Target, a putative transposase with a YhgA-like domain, from Leptospira: MGDRFLDQFVLTKQETDVFQDFIPDFKIDLFNLKGIELKKKLESITFQVTLGVVQKIREGDLEFVSHLPGLFSLLVGIEEESKRVTILRKLLLYIYWVRDLKPTELKRVLAISKLEQYEELTMTTAERLISEGIQQGKIEGRIEEKLEVAGKMLKKGIDLKTVLEITGFSEKTLKENGIL

Starting minibinder, 73 residues: SNSSGKVVFAVLPDPDSPDGQRVVAFATKAEAEAKFNELYEERKAKGASKSELPIHRAIFNLFMDINEEDDAQ

Predicted starting complex, target first:
Amino acid sequence: MGDRFLDQFVLTKQETDVFQDFIPDFKIDLFNLKGIELKKKLESITFQVTLGVVQKIREGDLEFVSHLPGLFSLLVGIEEESKRVTILRKLLLYIYWVRDLKPTELKRVLAISKLEQYEELTMTTAERLISEGIQQGKIEGRIEEKLEVAGKMLKKGIDLKTVLEITGFSEKTLKENGIL
Amino acid sequence: SNSSGKVVFAVLPDPDSPDGQRVVAFATKAEAEAKFNELYEERKAKGASKSELPIHRAIFNLFMDINEEDDAQ
């Protein structure tokens, strides 16, 4: 990449429009996510929150959860409620997919973050995890991924009958694979 | 739409780090998807952990969904 890589690090809409005229069809590496102070590099609340979650996602359980209120509270600055809800839902889905956090833990985070009106999303997003995980396993045709999804659903507190109906596994199969 | 001049931000697997990511800007969603698929298949061919491949896809999908919401009128 050229010496102008960092000049593209923080772009406004107007700068993006002007820059688009000079970069026709391919893209430039902006930065390695590790170790970056996002508030100093990004103007978008959406990207500050979402990249912040990705940046922290592999920390220990207590450390990761301790950072969530500071990140989620930024969503209050998004004026359009439908956009705020959509981003929050996507973040919860991502967190559930990658981490073993429970809806009760995330409800607590939302309350601290001044987002308590959205606490029901923690459960509805856990239910969406089932659908998204099943579709991923179907695309890749891998039974191991479907078993992993079944295990995640049980850890999230989804009842066994629902897990069996959605995944198509038998209780015996789950026991044989150490899920039960 | 075709009239958009907006840049698409993607969070891709870092080719130099097994569990890292890089933020990259593209002209179109299709170009971002093509690059992700290339990197994903390279890691899969090199025997990347089955627990890490879904994480990279989940990250990429998250930001593609975010880009779509930012582009909504």
């Amino acid at each position: 990449m050229g010496d102008r890589f960092l000049d593209q690090f923080v772009l406004t809409k107007q700068e993006t429009d002007v820059f688009q005229d000079f970069i026709p069809d391919f893209k430039i590496d902006l930065f390695n996510l590790k170790g970056i102070e996002l508030k100093k590099k990004l103007e978008s609340i959406t990207f500050q929150v979402t990249l912040g979650v990705v940046q922290k996602i592999r920390e220990g359980d207590l450390e990761f959860v301790s950072h969530l209120p500071g990140l989620f509270s930024l969503l209050v600055g998004i004026e359009e409620e439908s956009k705020r809800v959509t981003i929050l839902r996507k973040l919860l889905l991502y967190i559930y997919w990658v981490r073993d956090l429970k809806p009760t833990e995330l409800k607590r985070v939302l309350a601290i973050s001044k987002l308590e009106q959205y606490e029901e999303l923690t459960m509805t997003t856990a239910e969406r995890l089932i659908s998204e995980g099943i579709q991923q396993g179907k695309i890749e045709g891998r039974i191991e991924e479907k078993l992993e999804v079944a295990g995640k659903m049980l850890k999230k507190g989804i009842d066994l009958k629902t897990v069996l109906e959605i995944t198509g596994f038998s209780e015996k199969t789950l026991k044989e694979n150490g899920i039960l | 739409s075709n009239s958009s001049g907006k840049v698409v931000f993607a969070v891709l697997p870092d080719p130099d780090s097994p569990d890292g990511q890089r933020v990259v800007a593209f002209a179109t969603k299709a170009e971002a998807e093509a690059k992700f698929n290339e990197l994903y298949e390279e890691r899969k061919a090199k025997g990347a952990s089955k627990s890490e491949l879904p994480i990279h896809r989940a990250i990429f999908n998250l930001f593609m969904d975010i880009n779509e919401e930012d582009d909504a009128q």

The site centred on a helical, largely nonpolar surface of the target that included F47, T50, L51, V54 and Y94, bordered by the basic residues R58, K83 and K90. The binder's second helix laid I59, L62, F63 and I66 against it, while its strands and loops made outlying contacts.

All structures and binding outcomes here were computed, not measured. Each design was made from, and compared with, the best one so far, called the reference.

## Design 1: K50E

The binder's loop residue K50 formed a salt bridge with target E144. The K50E variant was predicted to bind about as tightly as the starting design, which remained the reference. E50 had no steady partner, but the binder shifted and its D19 paired with target K34, possibly offsetting the loss.

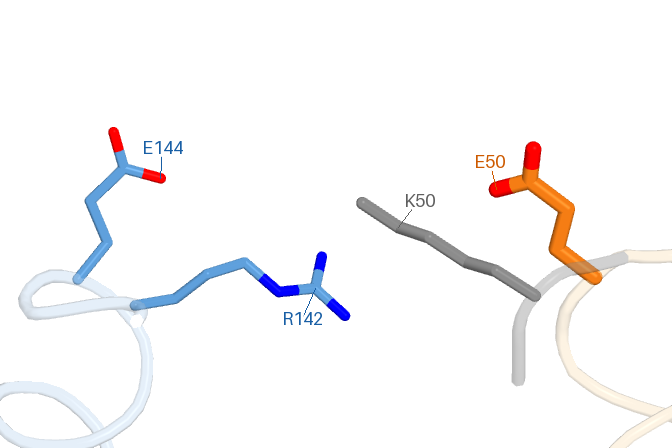
K50E near target R142 and E144, with the old side chain gray, the new one orange and target residues blue. Each close-up shows one of several predicted models, with close polar atoms joined by dashes; the text counts only contacts that most of the models share.

## Design 2: A25P

A25, in the binder's second strand, only brushed target K27 and I28. After A25P, predicted affinity held, and the edit was set aside. Proline still grazed I28 in a shifted pose, so its backbone constraint was apparently tolerated.

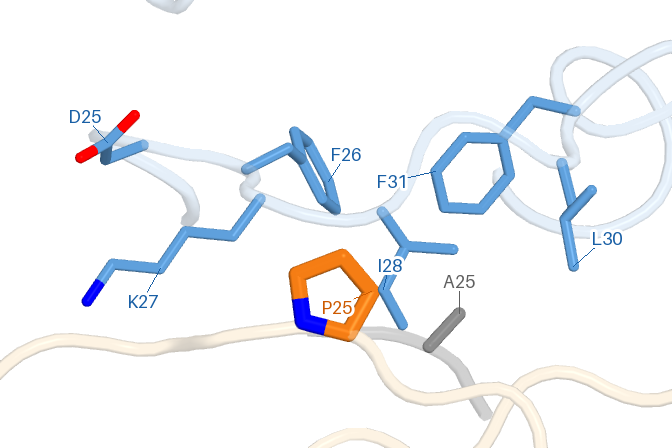
A25P beside target D25, F26, K27, I28, L30 and F31.

## Design 3: P54L

P54, early in the binder's second helix, made glancing contact with target W97. The modelled complex bearing P54L was likely no different in strength from the reference, which stayed. Leucine did pack against W97, but the added contact brought no evident benefit.

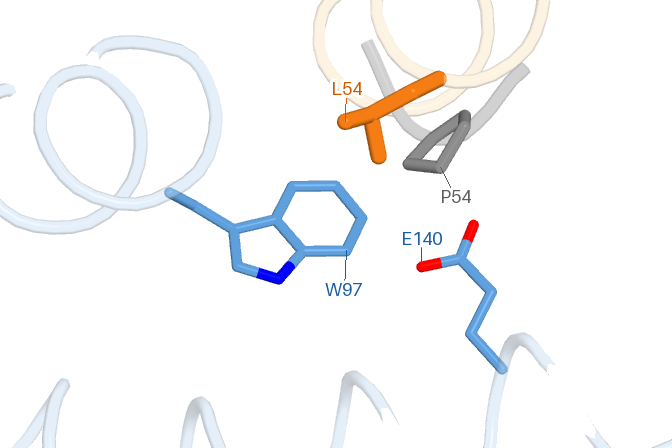
P54L with target W97 and E140.

## Design 4: D19E and Q21T

The binder's loop residue D19 lay against target R58 and made a backbone hydrogen bond to it, while Q21, in the second strand, scarcely reached it. The double variant was expected to bind about as well as the reference and was not kept. The pose moved and T21 had no steady contact, but E19 retained the hydrogen bond, as suits an interaction made through the backbone.

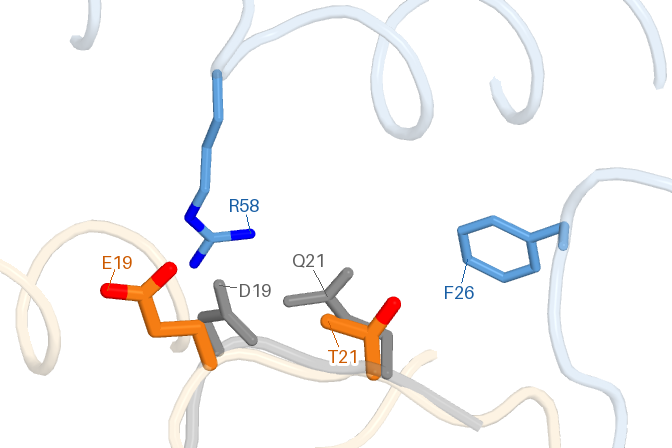
D19E and Q21T near target F26 and R58, with the old binder laid onto the new pose.

## Design 5: F63M

F63, in the binder's second helix, rested on target F47, T50, L51 and V54. As a result of F63M, predicted affinity increased greatly, and this design became the reference. Methionine packed against only F47 and L51, and the binder repositioned. A flexible nonpolar chain may have let the helix settle better than a rigid ring did.

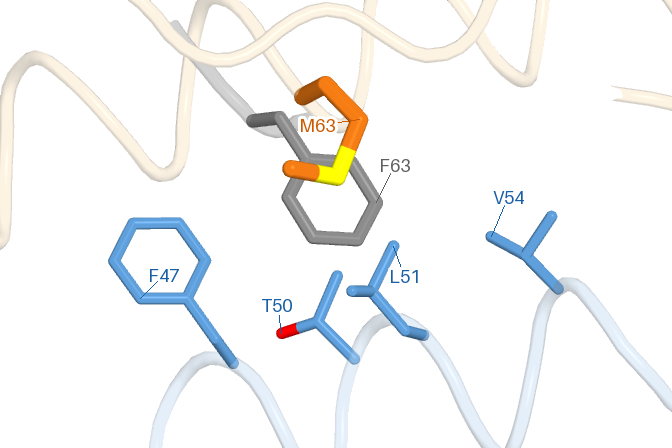
F63M among target F47, T50, L51 and V54.

## Design 6: D19N and R22E

Binder D19 still engaged target R58, and R22, in the second strand, lay against target D29 and N32, forming a salt bridge with D29. The complex bearing D19N and R22E was predicted to be far looser than the reference, and both edits were dropped. The binder could not be placed reliably. Repulsion between E22 and target D29 is plausible, but neither edit was tested alone.

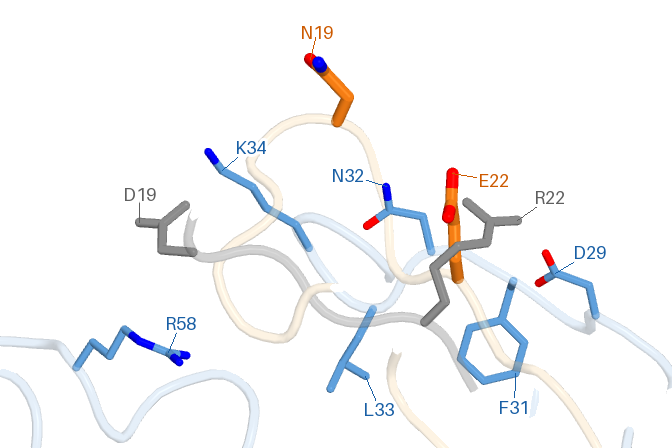
D19N and R22E laid onto the earlier pose, near target D29, N32, K34 and R58.

## Design 7: D14P

D14, in a binder loop, hydrogen-bonded to target N32. The D14P variant was predicted to bind far less tightly and was discarded. No dependable arrangement of the complex emerged. Proline lacks a polar side chain and restricts the backbone, and either property could have mattered.

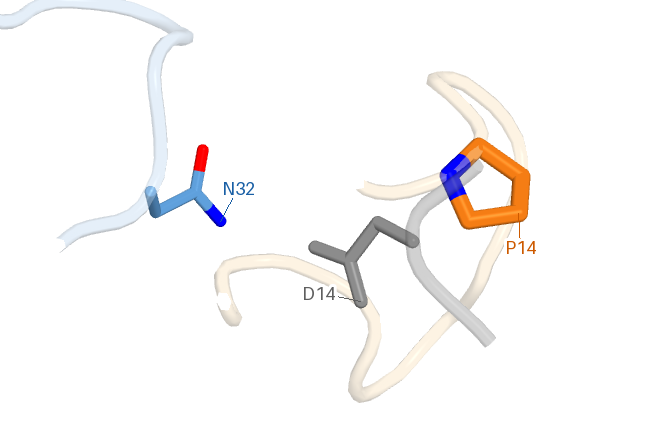
D14P laid onto the earlier pose, beside target N32.

## Design 8: L62V and I66V

On the binder's second helix, L62 touched target T50, K90, L91 and Y94, and I66 touched T46, F47, T50 and I87. With both shortened to valine, computed affinity fell sharply, and the reference stood. In a shifted pose, V62 no longer reached K90 or L91, nor V66 I87. The pair probably needed more length to span the site, although their separate shares remained unknown.

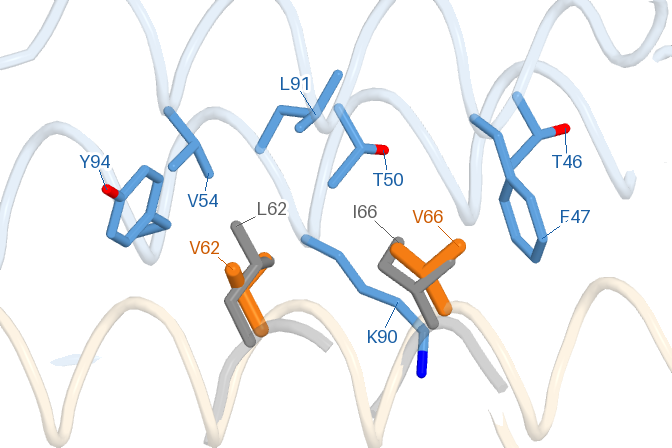
L62V and I66V facing target T46, F47, T50, K90, L91 and Y94.

## Design 9: L62Y

Binder L62, seated against target T50, K90, L91 and Y94, was next replaced alone by tyrosine. The modelled complex was likely looser than the reference, so leucine stayed. Y62 kept the same partners, but the binder moved: its V7 gained contacts, while its Q21 lost a backbone hydrogen bond with target L33. The larger ring may have been accommodated at the expense of the overall fit.

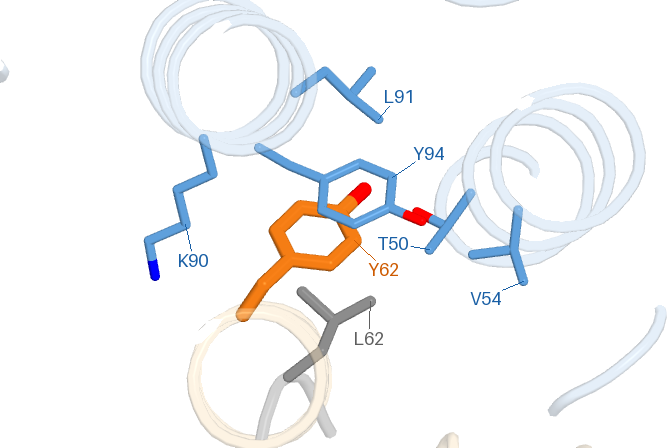
L62Y with target T50, V54, K90, L91 and Y94.

## Design 10: F9I

The binder's F9, in the first strand, contacted target L30, F47 and the target's own F9. The F9I variant was predicted to bind far more tightly and became the reference, with F63M carried along. I9 nestled against target L38, K41, L42 and F47 in a new pose. The second strand gave up backbone hydrogen bonds with target L30 and L33, while binder V7 gained one to target K41 and binder V11 met target V54. The compact, branched side chain, well suited to a strand, seems to have favored seating the sheet against the helical surface.

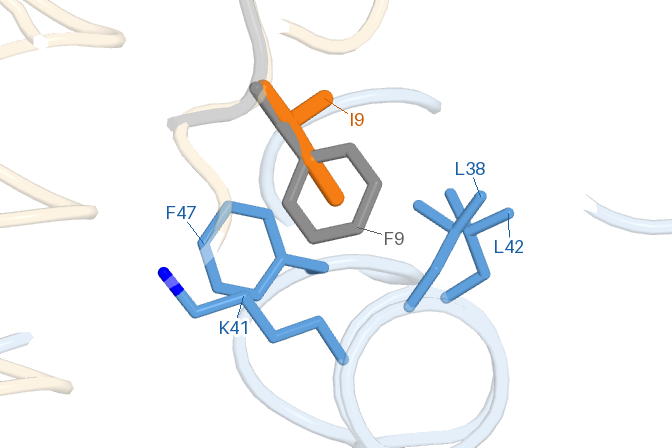
F9I with target L38, K41, L42 and F47, the old binder laid onto the new pose.

## Design 11: I59G

I59, in the binder's second helix, leaned on target V54 and Y94. As a result of I59G, predicted affinity increased, and the edit joined the reference. Glycine hardly touched Y94, but binder I55 now packed against target R58, binder L62 against target K90, and binder Q21 traded its hydrogen bond with R58 for one to the backbone of V54. Glycine usually destabilizes helices, and binder D70 lost its salt bridge to target K83, yet removing bulk perhaps let the neighbors fit more closely.

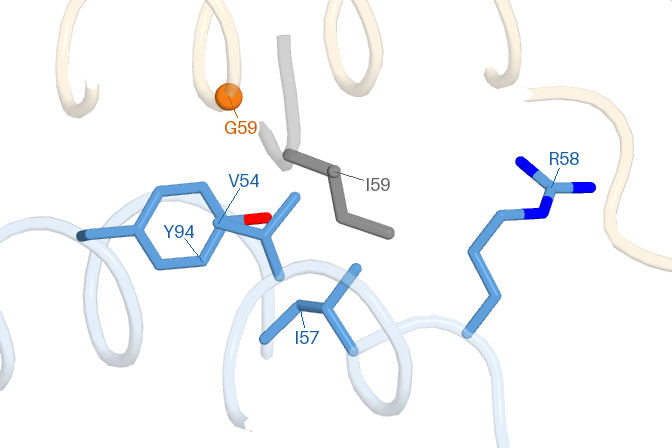
I59G near target V54, I57, R58 and Y94.

## Design 12: I9Y and R22E

Binder I9 sat against target L38, K41, L42 and F47, whereas binder R22 now only skimmed target D7. The complex bearing I9Y and R22E was predicted to be much looser, and neither edit was retained. Both new residues lacked steady contacts, and the displaced binder lost those made by its V7 and V11. Tyrosine was plausibly too large, consistent with isoleucine outranking phenylalanine here, but R22E may also have contributed.

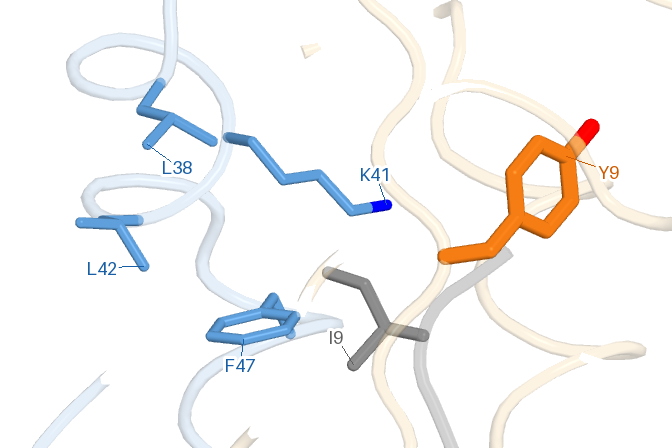
I9Y with target L38, K41, L42 and F47.

## Design 13: S51R

S51, at the start of the binder's second helix, had no lasting contact with the target. The S51R variant was expected to bind about as tightly as the reference and was left behind. Arginine found no partner either, which probably explains the indifference.

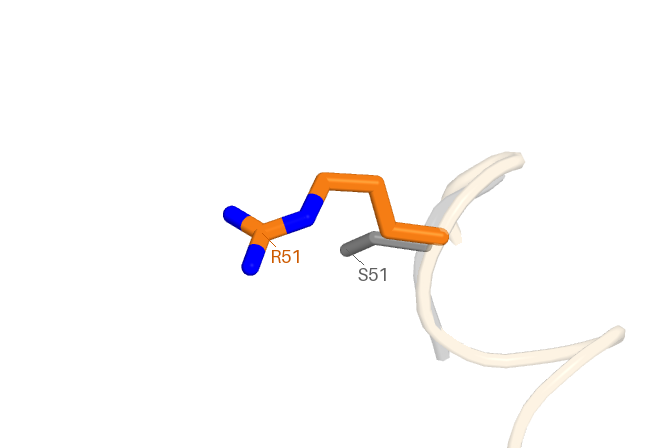
S51R, with no target residue close enough to be drawn.

## Design 14: S3N and E69F

The binder's S3, in a loop, made no steady target contact, and its E69, late in the second helix, touched target T86. With S3N and E69F, computed affinity rose, and both passed into the reference. N3 remained unengaged, while F69 packed against target K83, T86, I87 and K90. Binder D65 gained a salt bridge to K90, although binder I66 lost target T46 and I87. The ring plausibly suited I87 and the hydrocarbon stems of the lysines, but the gain cannot be assigned to either edit alone.

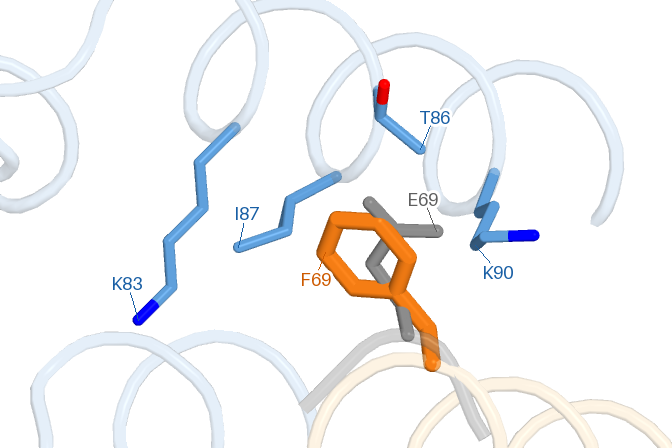
E69F among target K83, T86, I87 and K90.

## Design 15: K50R

In this reference, the binder's loop residue K50 had no regular partner on the target. The modelled complex bearing K50R was likely no tighter or looser, and lysine stayed. R50 kept the charge and was equally unengaged.

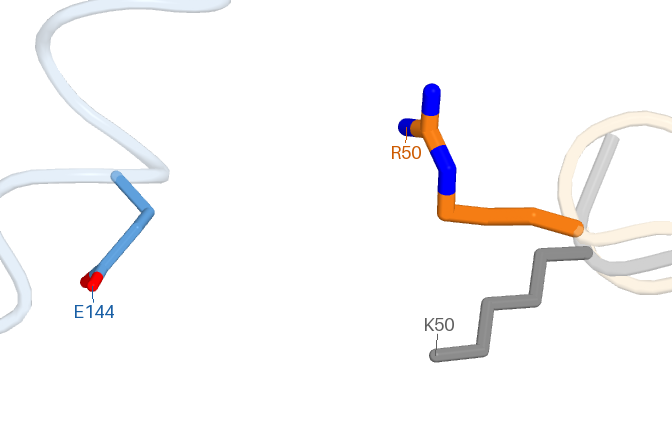
K50R with target E144.

## What the predictions favor

The best design overall was design 14, which carried S3N, F9I, I59G, F63M and E69F. Its interface was modelled with confidence, and it was predicted to bind far more tightly than the start.

Its sequence: SNNSGKVVIAVLPDPDSPDGQRVVAFATKAEAEAKFNELYEERKAKGASKSELPIHRAGFNLMMDINEFDDAQ

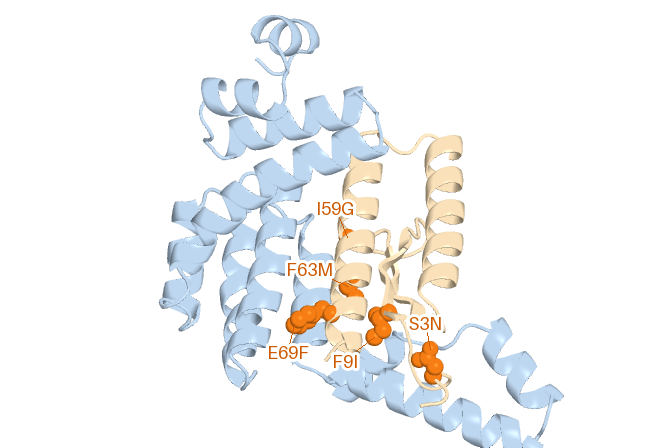
The whole final complex, with the target pale blue, the binder pale orange and side chains that differ from the start as orange spheres.

The predictions favored a binder that covered the target's nonpolar surface around F47 and L51 with both sheet and helix. In the sheet, position 9 did best as a compact, branched isoleucine, supported by V7 and V11. In the helix, the preferred set was flexible methionine at 63, leucine at 62, isoleucine at 66 and glycine at 59, with phenylalanine at 69 favored in the company of S3N. Polar contacts from binder D19, D65 and D71 to target R58, K90 and K41, respectively, completed the rim.

The predictions argued against aromatic rings at binder positions 9, 62 and 63, shortening 62 and 66 together, proline at 14, and both combinations containing R22E. Edits at 50 and 51 made little difference. At this site, predicted affinity seemed to depend more on side chains that let the whole binder seat well than on those that touched the most target residues.